# Substitutions in a minibinder against ribosomal protein uL6

The target is large ribosomal subunit protein uL6 from Desulforudis audaxviator.

Target sequence: MSRIGRMPIKIPPDVKITIEGNTVRVEGPKGRLEREIPANTKLVVENGRAVIEKAGEEKPGTAMLGLTRTLVANMVDGVTKGFQRNLELTGVGYRASLQGRKLVMTLGYSHPVEYEPPADIEIEVPAVTRIIIRGADKEKVGRVAAKIRSFRSPEPYKGKGVRYEGEKIRLKAGKAGLKKR

Starting binder sequence: GPDPEIEFYKGMLEMYEFAHKDFMESYEENPEEYSPEDREEAEEIRREAEDLFDSFQRRIERRKEELRRQ

Structure prediction before any mutation:
């Protein structure tokens, strides 16, 4: 019996959940999200709580129940609190700016790197070396952050590049043994 | 065009791979927030996740084979 997968999800009063078959729609102050869940699961909403239950012919395993709960809980948090990821640029001359909604970065290439986020993702640049990615969809926020980081991943000697805030970069000792964050 | 069933299970696979990473990161950051029974279940989720991903992949492969026979 899955204890984690059956743990109730609290539904704040400003969140509406609608279920059509295996499609779960969650609407709140920061937007709305829609996901399909496996046919051998169902979402039951009662008394301001949502619970994942077994359904259909094939019994879901512990991982399916627990991870389905994670997906739905993230949808609720996303449409209420929202999610964000913070990125940092390290390196002389590396910087970010916004051109409308478009992120423009100088990352040491012969050309600027430009990135237009999806409509439901907001990018902020509070400082030339800091980027904030926000949205209701936790997976998409993570995917956008990973994409931006991928334009210049931190190099192993000086740590130059784009990294997640607080990301630990294991620097190799160079010929002089220099270490950098 | 792309088969709706194949695209559905590809989407499921991506969603559940993300959910697994997200769950494990949250659990590993604060394992003391879980009772001993809940920690054992979290480790069970870690162990079972690959089988879950394989199950979605097998549904994709089964559907591809069905389409070849048509």
């Amino acid at each position: 019996m899955s204890r984690i997968g059956r743990m109730p999800i609290k539904i704040p009063p400003d969140v509406k959940i609608t279920i059509e078959g295996n499609t779960v729609r969650v609407e709140g102050p920061k937007g709305r999200l829609e996901r399909e869940i496996p046919a051998n699961t169902k979402l039951v909403v009662e008394n301001g709580r949502a619970v994942i239950e077994k359904a259909g012919e094939e019994k879901p395993g512990t991982a399916m129940l627990g991870l389905t709960r994670t997906l739905v809980a993230n949808m609720v948090d996303g449409v209420t609190k929202g999610f964000q990821r913070n990125l940092e640029l390290t390196g002389v001359g590396y910087r970010a700016s916004l051109q409308g909604r478009k992120l423009v970065m100088t990352l040491g290439y012969s050309h600027p790197v430009e990135y237009e986020p999806p409509a439901d993702i907001e990018i902020e640049v509070p400082a030339v070396t800091r980027i904030i990615i926000r949205g209701a969809d936790k997976e998409k926020v993570g995917r956008v952050a990973a994409k931006i980081r991928s334009f210049r991943s931190p190099e192993p000697y000086k740590g130059k590049g784009v990294r997640y805030e607080g990301e630990k970069i294991r620097l190799k000792a160079g010929k002089a043994g220099l270490k950098k964050r | 065009g792309p088969d709706p069933e194949i695209e559905f299970y590809k989407g499921m696979l991506e969603m559940y791979e993300f959910a697994h990473k997200d769950f494990m990161e949250s659990y590993e950051e604060n394992p003391e927030e879980y009772s001993p029974e809940d920690r054992e279940e979290a480790e069970e989720i870690r162990r079972e996740a690959e089988d879950l991903f394989d199950s979605f992949q097998r549904r994709i492969e089964r559907r591809k084979e069905e389409l070849r026979r048509q």

Every structure and binding outcome described here comes from computation, not from experiment.

## Y16F

Y16, in the binder's first helix, lies against target P38, L67, T68 and L71 and hydrogen bonds to T68. True or false: the Y16F variant is predicted to bind less tightly than the starting design.

True, though only slightly, and Y16 stays. The phenylalanine keeps the same neighbours and adds target M64, but it has no hydroxyl to offer T68. That missing hydrogen bond probably accounts for the small loss.

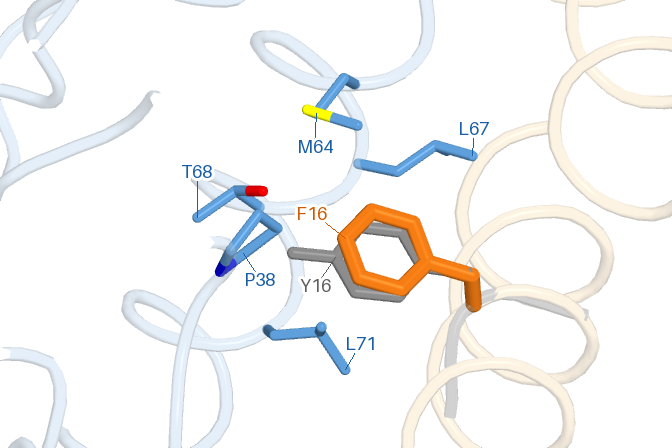
Y16F, with the old side chain in gray, the new one in orange, and target P38, M64, L67, T68 and L71 in blue. In every panel, a dashed line is a polar contact in that particular model; the description keeps to bonds found in a majority of the models.

## H20K and F56K

The binder's H20, in the first helix, touches target L67, while F56, in the second, has no lasting contact with the target. Would you expect H20K with F56K to loosen the binder's hold?

Yes, the predicted hold is far looser, and both are discarded. K20 still reaches target L67, and K56 stays clear of the interface. A charge beside a hydrophobic residue may be costly, or losing F56 may unsettle the binder's fold; this variant cannot separate the two.

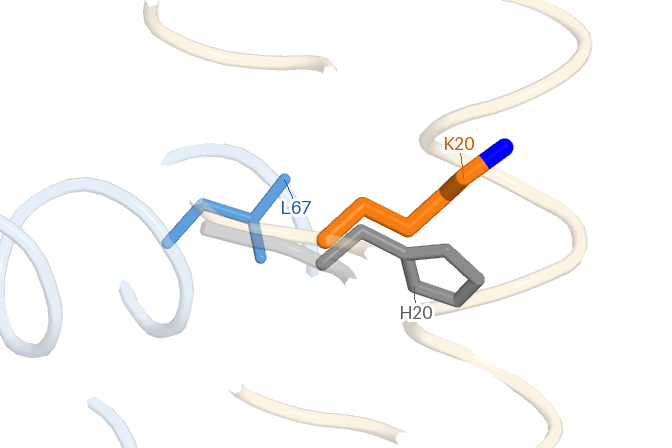
H20K beside target L67.

## Y16F and F23L

This variant pairs Y16F, at the residue that hydrogen bonds to target T68, with F23L, at a first-helix ring resting on target I4 and L67. Is it worth pursuing for binding?

No, it is predicted to bind worse, so the starting design stands. F16 keeps its packing without the hydrogen bond, and L23 only grazes target L67 and T70. Since Y16F alone costs little, the smaller side chain at position 23 probably adds to the loss.

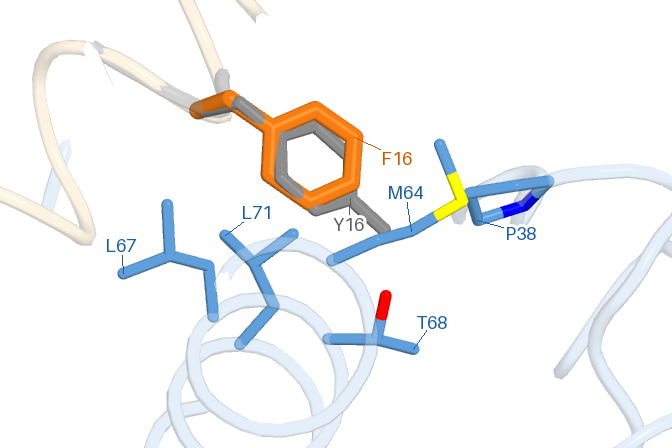
Y16F in the double variant, among target P38, M64, L67, T68 and L71.

## M15Q and A49M

The binder's M15, in the first helix, lies against target R35 and L71, and A49, in the second, just brushes target A63. Is complex formation favoured or disfavoured by M15Q with A49M?

Strongly disfavoured in the prediction, and neither is kept. The binder cannot be placed reliably on the target, so there are no new contacts to interpret. Crowding by the longer side chain at position 49 is one possibility, but neither substitution is tested alone.

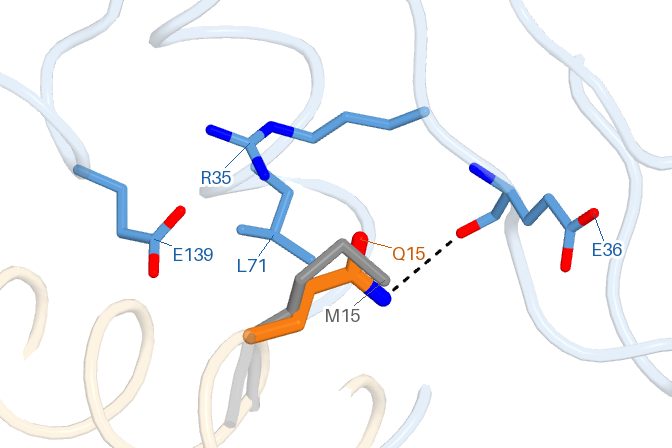
M15Q with target R35, E36, L71 and E139.

## M12R

M12, in the binder's first helix, rests along target E36, I37 and P38. Were the binder to carry M12R, how would it fare relative to the best design so far?

Its predicted binding is about on par, and M12 stays. The arginine gives up that packing and hydrogen bonds to the backbone of target E36. The new polar contact may roughly repay the lost nonpolar ones.

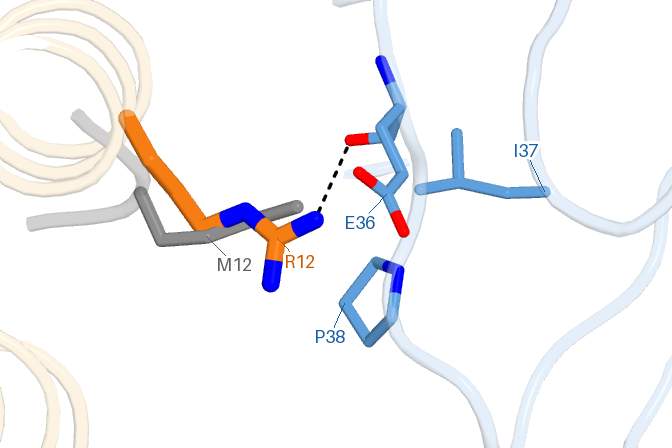
M12R beside target E36, I37 and P38.

## D38W

D38, in the binder's second helix, forms a salt bridge with target R3. True or false: the D38W variant is predicted to bind less tightly than the best design so far.

True, so it is set aside. The tryptophan trades the salt bridge for contact with target I4 and M7, while the binder's F8 and M15 lose touch with target E36 and R35, respectively. These distant losses suggest that the bulky ring shifts how the binder sits.

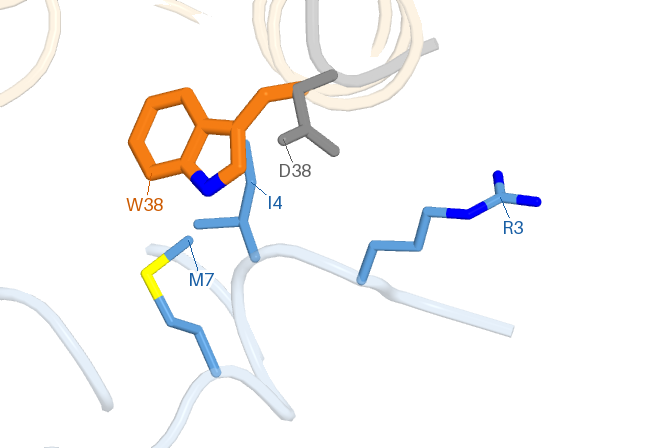
D38W with target R3, I4 and M7.

## F18Y and Y34M

The binder's F18, in the first helix, leans on target K138 and E139, and its loop residue Y34 touches target I4. Would you expect F18Y with Y34M to loosen the hold?

Yes, the modelled hold loosens, and the pair is dropped. Y18 keeps its neighbours and adds a hydrogen bond to the backbone of target K138, but M34 hardly reaches I4. Poorer cover of I4 is a plausible cause, although this variant alone cannot establish it.

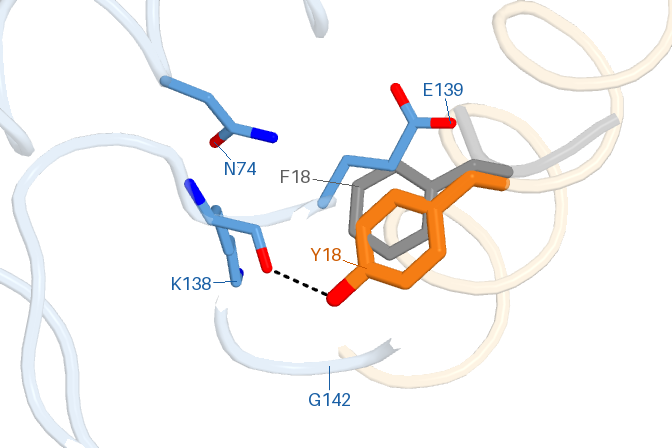
F18Y among target N74, K138, E139 and G142.

## F8Q

F8, early in the binder's first helix, sits against target E36. Is the F8Q variant worth pursuing for binding?

Not for binding, which is predicted to be about unchanged, so F8 remains. The glutamine hydrogen bonds to target E36, which appears to accept a polar partner about as readily as an aromatic one.

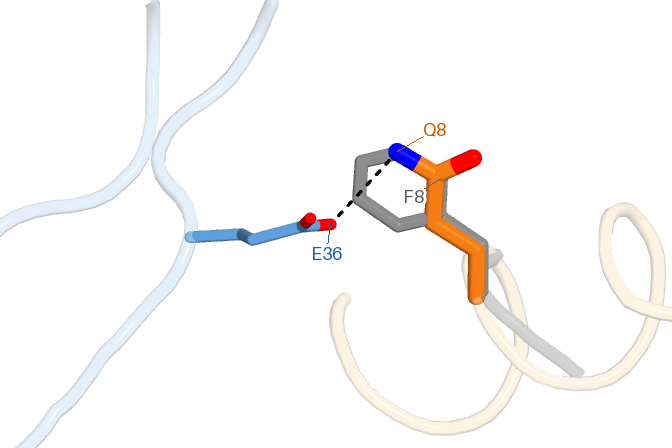
F8Q beside target E36.

## M12R and Y16F

The binder's M12 touches target E36, I37 and P38, while Y16 covers the patch from target P38 to L71 and bonds to T68. Is complex formation favoured or disfavoured by combining M12R and Y16F?

Disfavoured, according to the prediction, and neither is adopted. R12 touches only target P38, without the backbone bond it makes as a single substitution, and F16 gains target M64 but loses T68. Two changes that cost little or nothing separately may together weaken their shared patch.

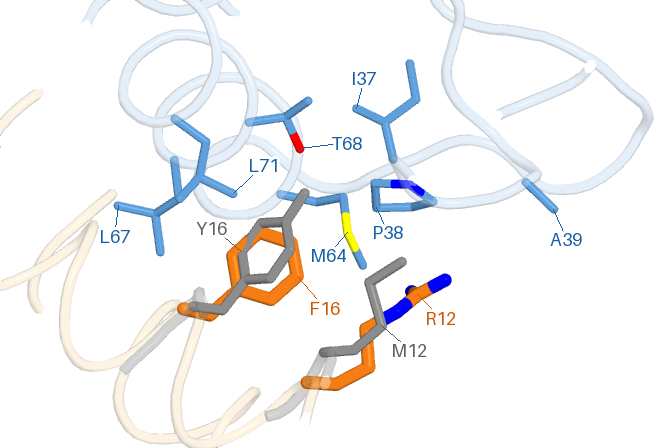
M12R and Y16F near target I37, P38, M64, L67, T68 and L71.

## M15D

The binder's M15 presents an uncharged side chain to target R35 and L71. Were the binder to carry M15D, how would it fare against the target?

Likely on par with the best design so far, which stays as it is. The aspartate forms salt bridges with target R35 and R143 and touches L71 and E139. The cost of stripping water from a charge, close to the acidic E139, may cancel the benefit.

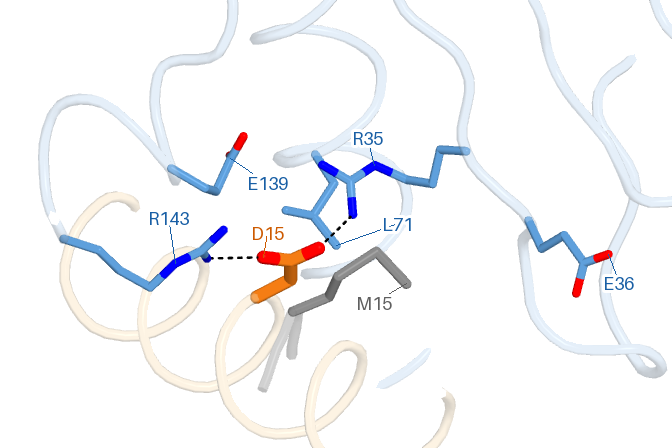
M15D among target R35, E36, L71, E139 and R143.

## D38L and E41D

In the binder's second helix, D38 pairs with target R3. Nearby E41 touches target S2, R3, I4 and T62, hydrogen bonding to S2 and the backbone of R3 and I4. True or false: the variant with D38L and E41D is predicted to bind less tightly than the best design so far.

False; it is predicted to bind more tightly, and both substitutions are carried forward. L38 lies against target R3, while the shorter D41 touches R3 and I4 and keeps the backbone bond to I4. Fewer polar contacts do not obviously explain a gain. Perhaps removing one of two neighbouring acids eases repulsion within the binder.

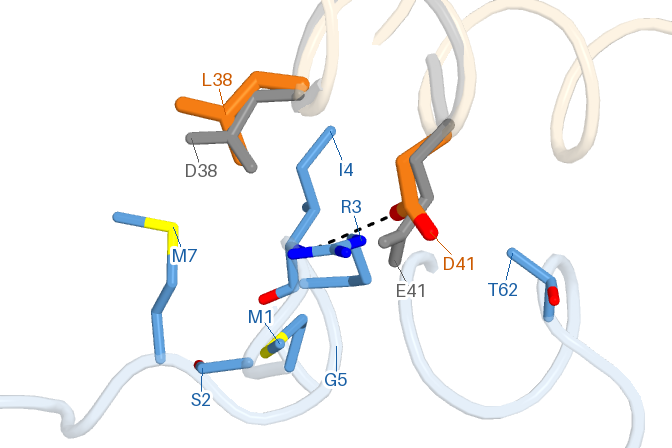
D38L and E41D near target S2, R3, I4, M7 and T62.

## A19L and I45W

The binder's A19, in the first helix, nestles among target L67, T70 and L71, and I45, in the second, meets target I4, T62, A63 and L67. Would you expect A19L with I45W to loosen the hold?

Yes, it loosens in the model, and neither is retained. L19 loses target L67, W45 exchanges target T62 for G66, and the binder's D22 loses its hydrogen bond to target N74. The added bulk may prop apart closely fitting surfaces.

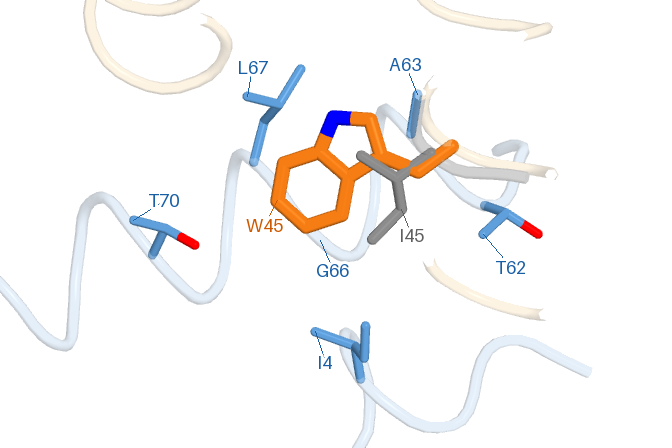
I45W among target I4, T62, A63, G66, L67 and T70.

## F18Y

F18Y now comes alone, at the binder ring that rests on target K138 and E139. Is this variant worth pursuing for binding?

Not on this evidence: predicted binding is about the same, and F18 stays. The hydroxyl again bonds to the backbone of target K138, perhaps merely replacing a bond to water. This points to Y34M as the likelier source of the earlier pair's loss.

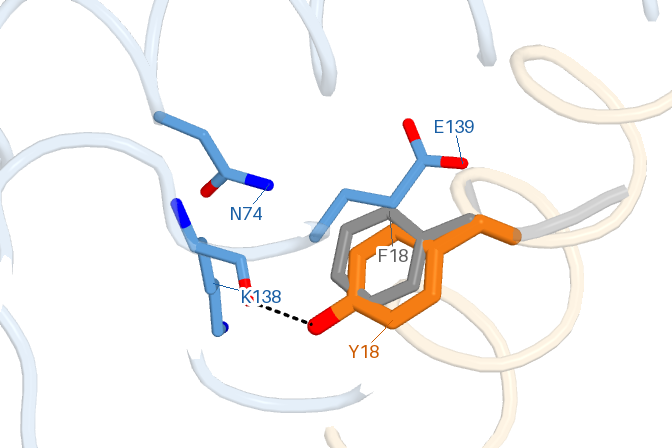
F18Y beside target N74, K138 and E139.

## S26N

S26, in the binder's first helix, makes no persistent contact with the target. Is complex formation favoured or disfavoured by S26N?

Slightly favoured in the prediction, so N26 joins L38 and D41 in the best design so far. The asparagine has no regular partner on the target either, and the contacts leave this small gain unexplained.

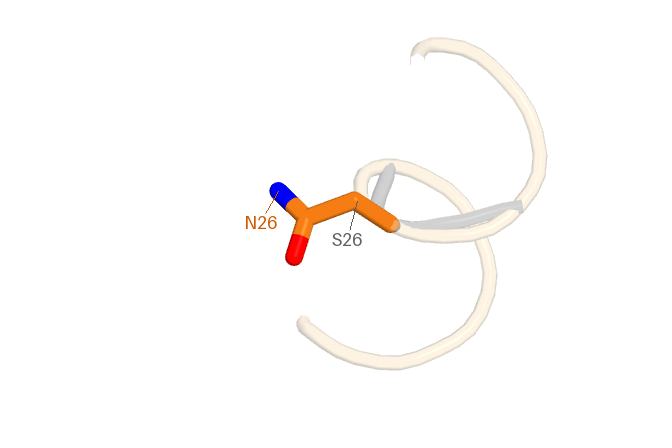
S26N, with no target residue near enough to be drawn.

## M15A

The binder's M15 still spans target R35 and L71. Were the binder to carry M15A, how would it fare relative to the best design so far?

It is predicted to bind better, and A15 is carried forward. The alanine touches only target L71. A small, helix-favouring residue may keep the useful hydrophobic contact without confining a long, flexible chain among the target's charged groups.

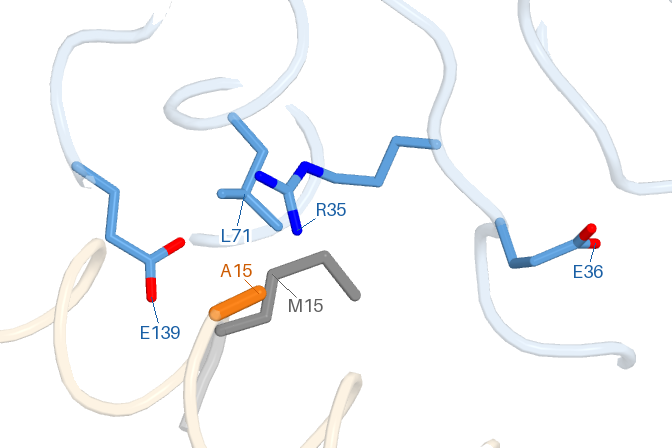
M15A with target R35, E36, L71 and E139.

## D22Y and I45E

The binder's D22, in the first helix, hydrogen bonds to target N74 and forms a salt bridge with K138. Its I45 sits among target I4, T62, A63 and L67. True or false: the variant with D22Y and I45E is predicted to bind less tightly than the best design so far.

True, by a wide margin, and both are rejected. No trustworthy arrangement of the complex emerges. Removing a charge pair and pushing an acid into a hydrophobic patch could each be damaging, but their shares are unknown.

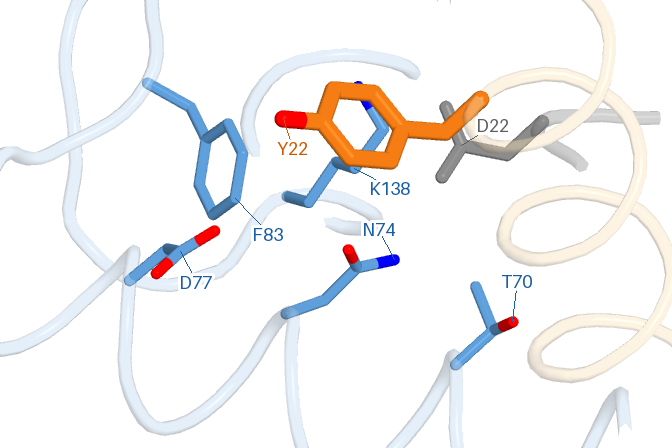
D22Y with target T70, N74, D77, F83 and K138.

## D41E

In the best design so far, the binder's D41 touches target S2, R3 and I4 and bonds to the backbone of the latter two. Would you expect D41E, which restores the original residue, to loosen the hold?

No, the predicted hold is about unchanged, and D41 stays. The glutamate keeps those backbone bonds, adds a hydrogen bond to target S2 and reaches T62. Either acid seems to serve, which suggests that D38L supplies the earlier pair's gain, although the design has since changed elsewhere.

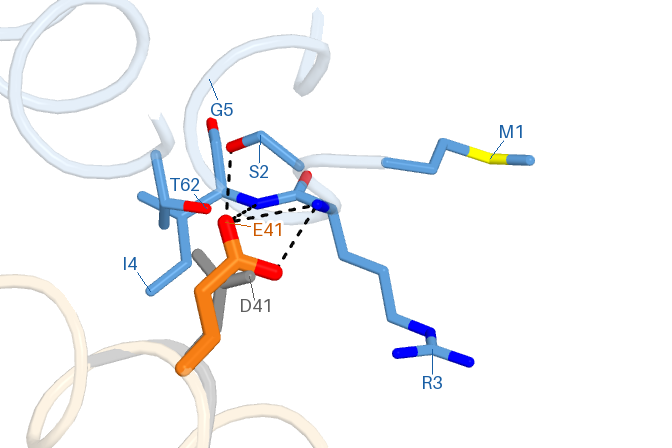
D41E near target S2, R3, I4 and T62.

## The final design and what the target wants

The best design overall carries M15A, S26N, D38L and E41D. It is predicted to bind far better than the starting design, and its interface is modelled with confidence.

Final binder sequence: GPDPEIEFYKGMLEAYEFAHKDFMENYEENPEEYSPELREDAEEIRREAEDLFDSFQRRIERRKEELRRQ

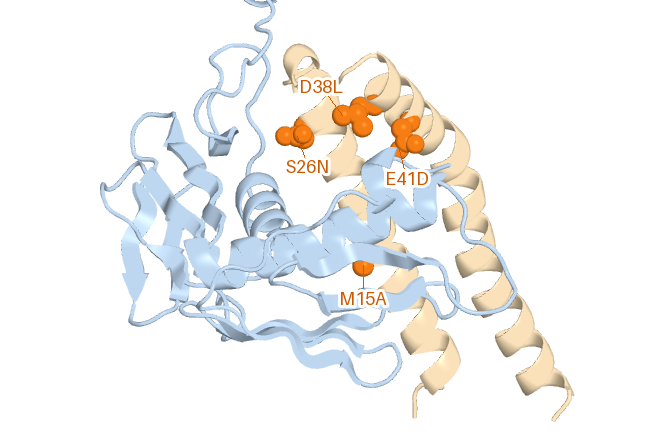
The whole final complex, with the target in pale blue, the binder in pale orange and the side chains that differ from the start as orange spheres.

The predictions favour a closely fitting, mostly hydrophobic face against the target helix that runs through A63, L67 and L71. The binder's A15, Y16, A19, H20, I45 and L52 supply it, while F23 helps cover target I4. Position 16 does slightly better with a hydroxyl for target T68, and position 15 does best with alanine among the residues tried. Paired substitutions suggest, less firmly, keeping aromatic rings at 23 and 34, a small residue at 19 and a medium-sized hydrophobic one at 45.

Acidic binder residues border this face in the model. D22 meets target N74 and K138, either acid at 41 bonds to the backbone of target R3 and I4, and the untested E44 and E48 engage target T62. Position 38 appears to prefer leucine to aspartate, even though L38 has no steady target contact in the final complex. Binder positions 8, 12 and 18 each tolerate a more polar residue without benefit.

The predictions argue against tryptophan at 38, added bulk at 19 and 45 together, and above all the pairs H20K with F56K, M15Q with A49M, and D22Y with I45E. On this surface they seem to reward side chains of a suitable size more than extra hydrogen bonds or salt bridges.